# Fitting a nanobody to ribosome-binding factor A

How do you grip a surface that is part grease and part charge? Our site on ribosome-binding factor A from Campylobacterales mixes proline, valine and leucine with glutamates, glutamines and lysines. Covering the first group releases water, while burying the second costs energy unless they find polar partners.

The target sequence: MNPAHIKQLRTQSLLKELIPEAFAQMGNPVLHELIVLDVTLSKGRSDAKVYLDPMGLSPQEEQVMLGHLKKARIAIEEYIKNDQGWFRSPQLTFIFDRQLEQSNSIEALLAKVEQELHAKKD

Our starting nanobody: QWQLVESGGGLVQAGGSLRLSCTASGFAVSENGMGWYRQTAGNEREWVAFIYVSGRTNYADSVKGRFTISRDNAKNTVYLQMNSLKPEDTAVYYCATGTVRDGELIEYWGQGTPVTVSS

A model of the two together, with the target as the first chain:
């Protein structure tokens, strides 16, 4: 197993614990209920995708919640940086993961693969 | 035009009850999450309760077990039933919702309804 891959997995596991703590420290309490399902880092650990449990939110409610997260993103990243003593936090992207709630249909799996390919091209 | 109008505030003795109402126009309360907030003089607004589109509810720790948020979709109205009121519950109460337009979060607030709880 690649040492860089081990460090990436450790950082992802750490972020999965830290991000809920950061949510709890935000002044907007609607963020306090958010559940982090998974965190994935880019190669080089500059960007992190944060997958959130939809928790029965409507699509419109998800968009409003993403709006709240957009407003709080810098504060969340600063909390992470300061808590860990890092030079900078990974840039966070928040995604409600409806694909994990659906059955394991081939369409859901293909959508996930397409998302991964699109992220690499960018 | 999205608007929210609160009503039902007033003076009540400690241990008493009040029911606040928030009537929406321009949108359906059944399609948007709705929240209650309160503010005392010189302080930031404090979240009190929230009701999701699904009907799931959540409350600030200071009011759990005493306050209940609910809605009546036919009247396009959200309620806050406040029981076992304490002097600490004295505040102006606001209802609020939000939407996203052109990628920007827009928040809508009512004018507020004052509640005074005397000892």

Every structure and binding effect here is computed, an educated guess rather than a measurement. Numbering runs sequentially along each chain, with no antibody scheme. Each mutant is built on the best design so far, the baseline.

## CDR2, CDR3 and the start of a target helix

We begin with V53E. In the binder's CDR2, V53 rests against target E61 and hydrogen-bonds to it through the backbone. The substitution is predicted to leave the binder's hold far looser. No reliable pose emerges, but a longer, negative side chain plausibly suits the neighboring glutamate poorly.

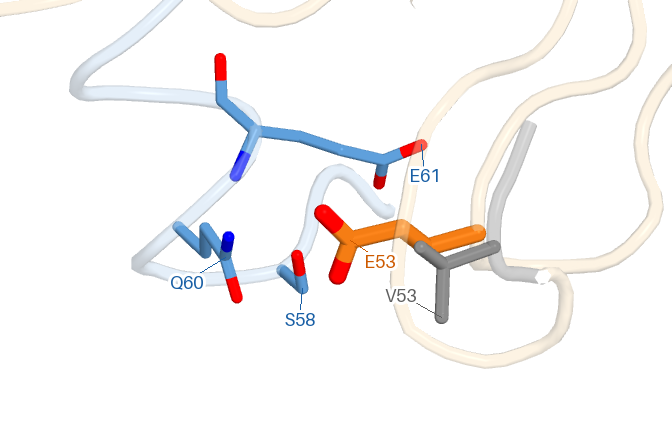
V53E overlaid on the baseline pose, with the old side chain gray, the new one orange, and target S58, Q60 and E61 blue. Throughout, dashed lines are the polar contacts of just the one model drawn; the text counts only contacts that most of the models share.

Next is G98S, in CDR3, where the glycine just grazes target V64. The mutation boosts predicted affinity and becomes the baseline. The serine brushes target Q60, V64 and H68, and binder T99 gains a hydrogen bond to Q60. With such light contacts, serine may act mainly by steadying the loop.

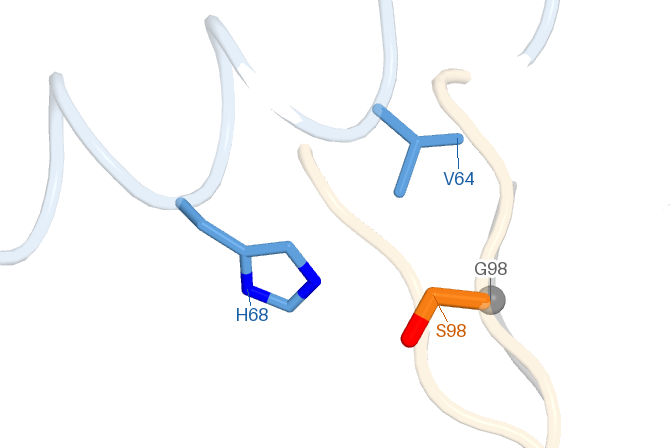
G98S near target V64 and H68, with the old binder overlaid on the new pose.

G33N+T99Q changes a CDR1 glycine that skims target E61 and the threonine bonded to target Q60. This variant is expected to be far less able to bind. It has no dependable pose, and although either larger residue might crowd the helix, we cannot separate their effects.

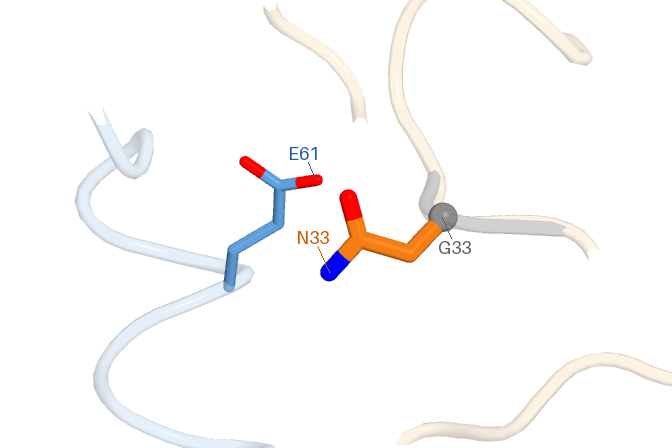
G33N overlaid beside target E61.

V53G removes the side chain lying against target E61. If tested, it should come out behind the baseline. The backbone hydrogen bond survives, but the packing goes, and binder L105 loses its contact with target G67. So valine's side chain apparently contributes something of its own.

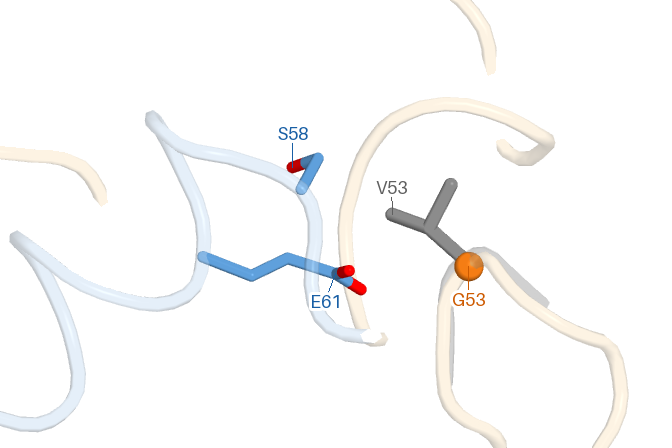
V53G with target S58 and E61.

T99V replaces the hydroxyl of the threonine bonded to target Q60 with a methyl group. Here predicted binding holds steady, and the baseline keeps threonine. Valine only grazes target Q60 and V64, which suggests that the hydrogen bond is dispensable when the shape is preserved.

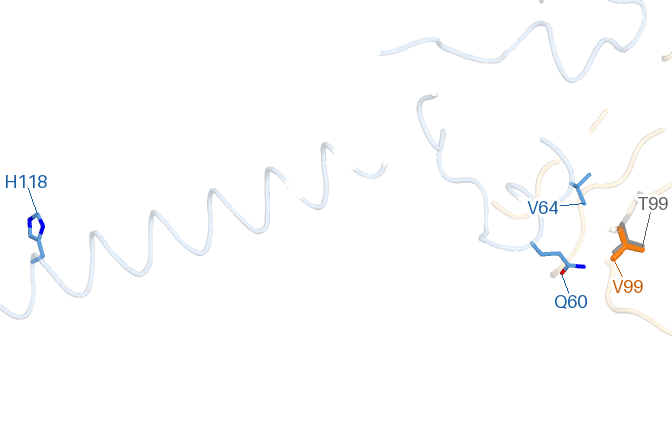
T99V with target Q60, V64 and H118.

## CDR3 along the helix face

S98Y+D102S alters the serine brushing target Q60, V64 and H68, plus an aspartate with no lasting target contact. The prediction: a far worse binder. No convincing pose is found. Tyrosine may be too bulky here, though losing the aspartate could also matter.

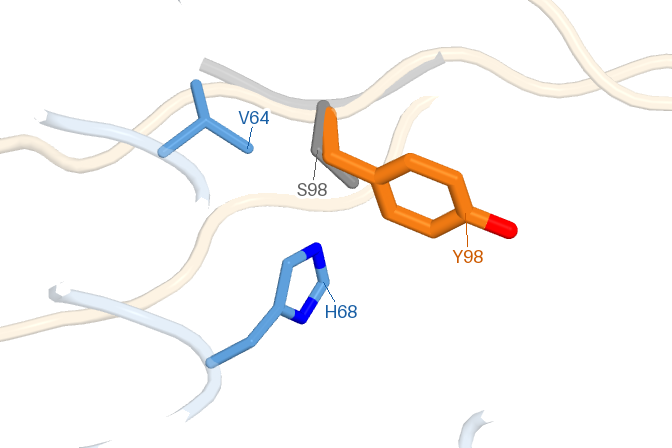
S98Y overlaid near target V64 and H68.

V100Y enlarges a CDR3 valine nestled against target Q63 and V64. It leaves the modelled hold far looser than the baseline's. The pose is uncertain, but a likely explanation is that the ring cannot fit where valine does.

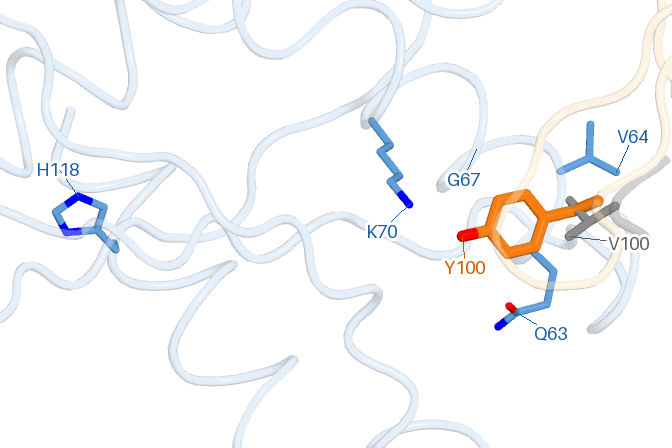
V100Y with target Q63, V64, G67 and K70.

R56I+V100Q changes that same valine along with the CDR2 arginine that forms a salt bridge with target E33. The pair severely compromises predicted affinity, leaving no trustworthy pose. Isoleucine cannot pair with a charge, and glutamine brings polarity to a packing position. Either could be responsible.

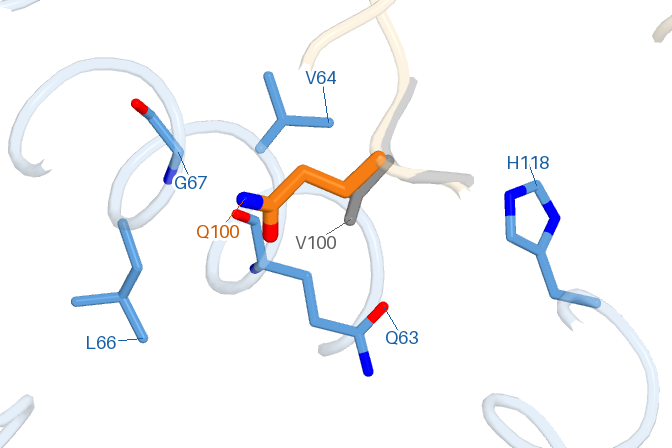
V100Q overlaid near target Q63, V64 and G67.

T99P returns to the threonine bonded to target Q60. This variant is predicted to leave the nanobody far less able to bind, and its placement is unresolved. Since valine gives up the same bond harmlessly, proline's constrained backbone is the likelier trouble.

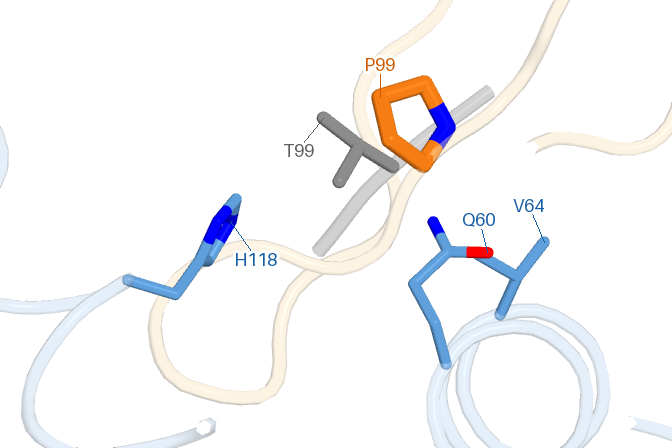
T99P overlaid near target Q60 and V64.

## The binder's valines and their neighbors

E31A+V53H combines a CDR1 position that lightly touches target Q60 with the valine against target E61. If tested, it should fall far behind the baseline. No firm pose is available. Histidine may fit poorly in valine's space, but E31A is never examined alone.

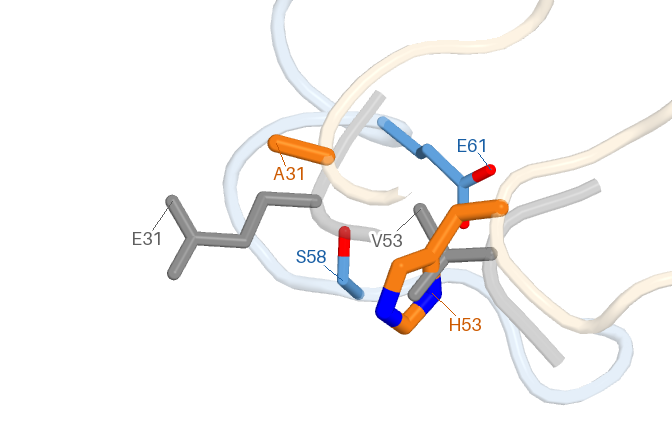
The E31A+V53H mutant with target S58 and E61.

V53R puts a positive charge where valine meets the negative target E61. Here the substitution sharply lowers computed binding, and no credible pose results. Both charges fare badly at this position, so size and shape probably matter more than charge.

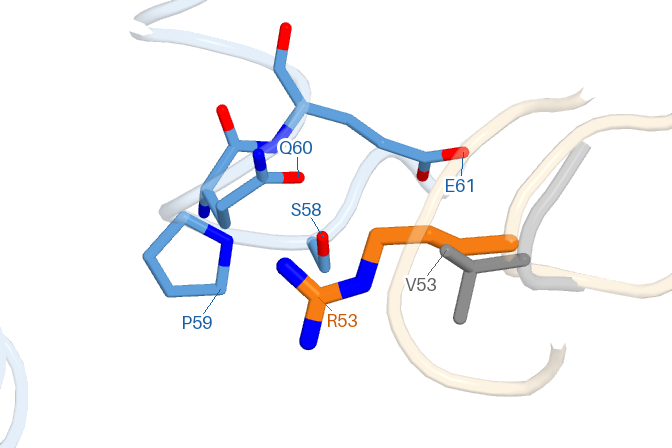
V53R overlaid near target S58, P59, Q60 and E61.

V100L+D102W lengthens the residue against target Q63 and V64 and puts tryptophan at a position without a steady partner. The forecast: a much worse binder. With no clear pose, we cannot tell whether leucine crowds the helix or tryptophan disturbs the loop.

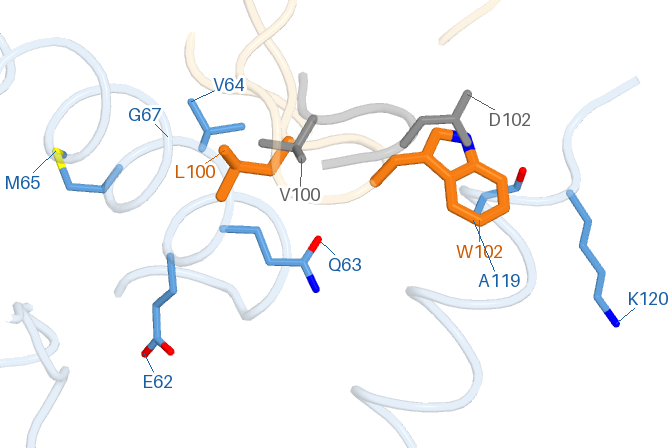
V100L+D102W overlaid near target Q63, V64, G67 and K120.

R56N+V100T replaces the arginine paired with target E33 and the valine against target Q63 and V64. Together they leave the predicted hold far looser, with the pose unsettled. Threonine keeps valine's shape, so the lost charge or the added hydroxyl seems a likelier cause than bulk.

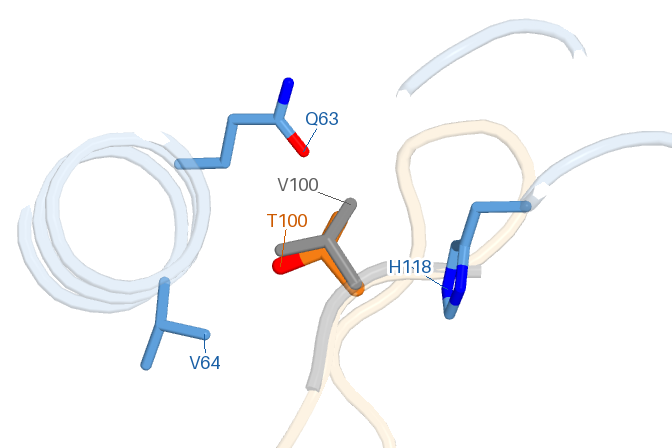
V100T overlaid near target Q63 and V64.

R101Y changes a CDR3 arginine that makes no consistent target contact. The mutation spares predicted affinity, and the baseline stays as it is. Tyrosine finds no regular partner either, so the positive charge seems unnecessary.

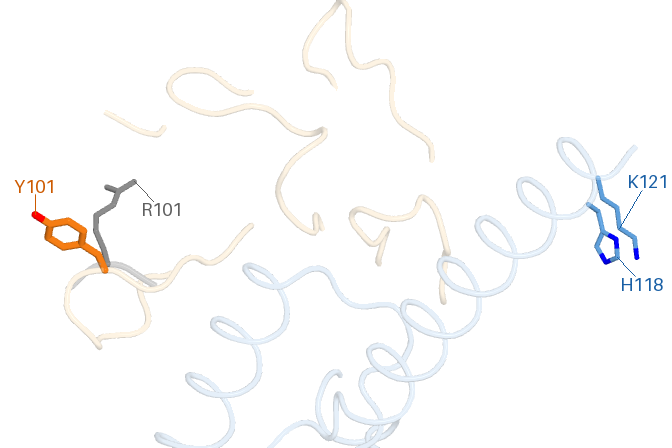
R101Y with target H118 and K121.

R101G removes that same unpartnered side chain altogether. This variant is expected to be much less able to bind, and it lacks a reliable pose. Contacts do not explain this. Perhaps glycine makes the loop too flexible, whereas arginine and tyrosine both restrain it.

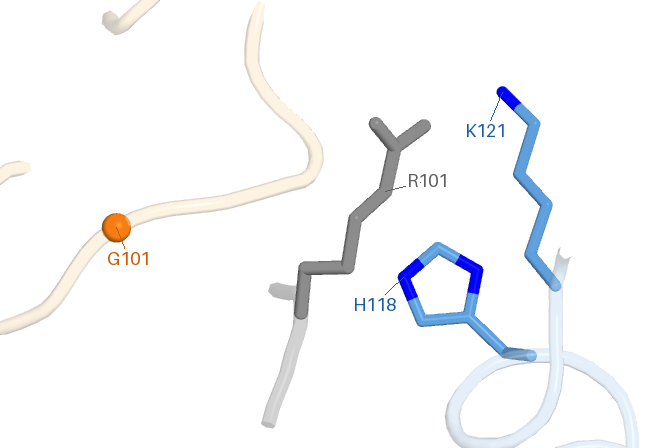
R101G overlaid near target H118 and K121.

## CDR1 and the wider contact surface

N32M+G33L changes two CDR1 residues, an asparagine hydrogen-bonded to target Q60 and the glycine skimming target E61. Here the pair greatly raises predicted binding and becomes the baseline. M32 lies against Q60, while L33 lightly touches target V30, E61 and M65. Elsewhere, binder F50 gains packing against target P29, and binder G103 gains a backbone hydrogen bond to target K70. Binder T99 loses its bond to Q60, and V100 its packing against target V64. The added nonpolar bulk may reseat the interface, though neither substitution can take sole credit.

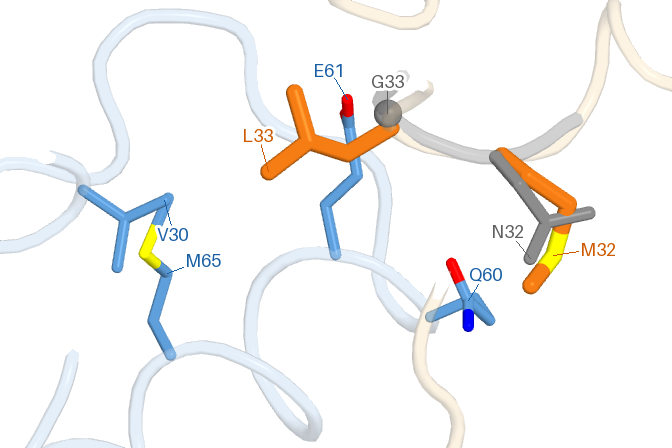
N32M+G33L with target V30, Q60, E61 and M65.

F50L+L105F changes the CDR2 ring lying on target P29 and V30 and the CDR3 leucine against target V64, G67, H68 and K71. The prediction: a worse binder. Both new residues keep those partners. Binder T99 regains its bond to target Q60 and binder E107 forms a salt bridge with target K71, but the G103 bond to target K70 is lost. The new polar contacts may fail to offset a poorer fit at either position.

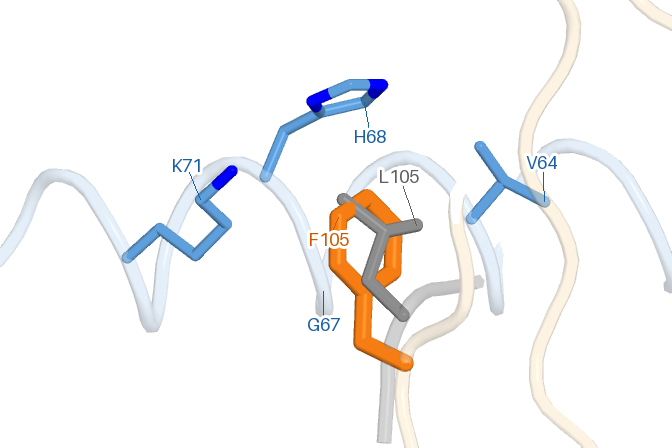
L105F with target V64, G67, H68 and K71.

V53L+S54E changes the valine against target E61 and a CDR2 serine grazing target G56. The pair leaves the modelled hold far looser, with no dependable pose. Leucine may be too long, or the new glutamate may be repelled by E61.

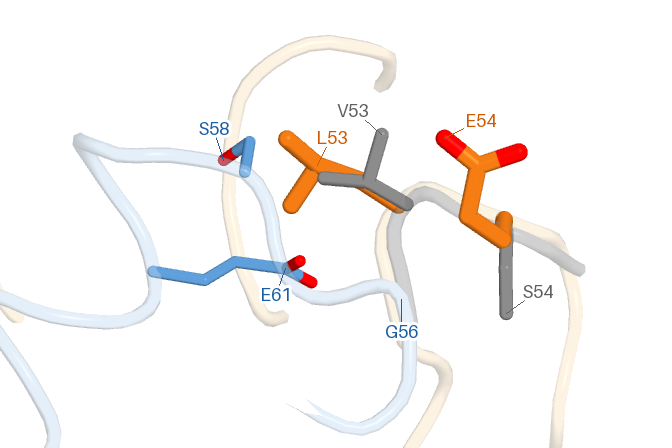
V53L+S54E with target G56, S58 and E61.

## The interface as a whole

The best design carries N32M+G33L+G98S. It is predicted to bind far better than the start, with moderate confidence in its modelled interface.

Its sequence: QWQLVESGGGLVQAGGSLRLSCTASGFAVSEMLMGWYRQTAGNEREWVAFIYVSGRTNYADSVKGRFTISRDNAKNTVYLQMNSLKPEDTAVYYCATSTVRDGELIEYWGQGTPVTVSS

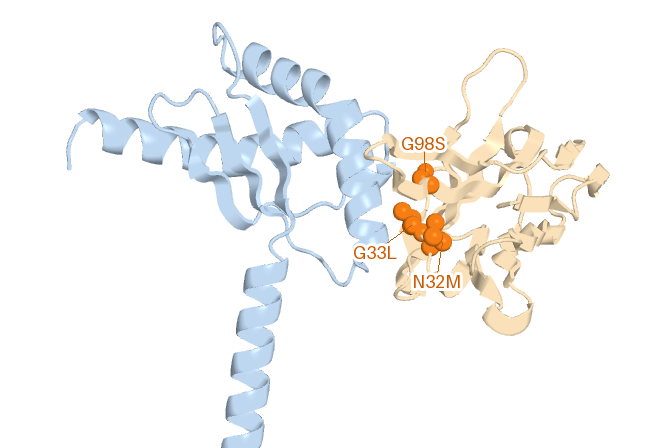
The final complex, with the target pale blue, the binder pale orange, and side chains that differ from the start as orange spheres.

So what does this target want? The predictions favor close nonpolar packing. Binder W47 and F50 cover target P29, with F50 also on V30, and binder Y52 meets target L57. Along the target helix, binder M32 rests on Q60, V53 on E61, V100 on Q63, and L105 on V64, G67, H68 and K71. Polar partners complete the fit: binder R56 and N58 engage target E33, the V53 backbone bonds to target E61, and binder G103 and E104 meet target K70 through a backbone hydrogen bond and a salt bridge.

On the binder, the predictions favor compact valines at 53 and 100, serine at 98, and methionine and leucine together at 32 and 33. Keeping R56, F50 and L105 looks prudent, though each is changed only alongside another residue. Position 99 tolerates valine and 101 tolerates tyrosine. The predictions argue against glycine or long charged side chains at 53, tyrosine at 100, and substitutions likely to upset the CDR3 backbone, namely proline at 99 and glycine at 101.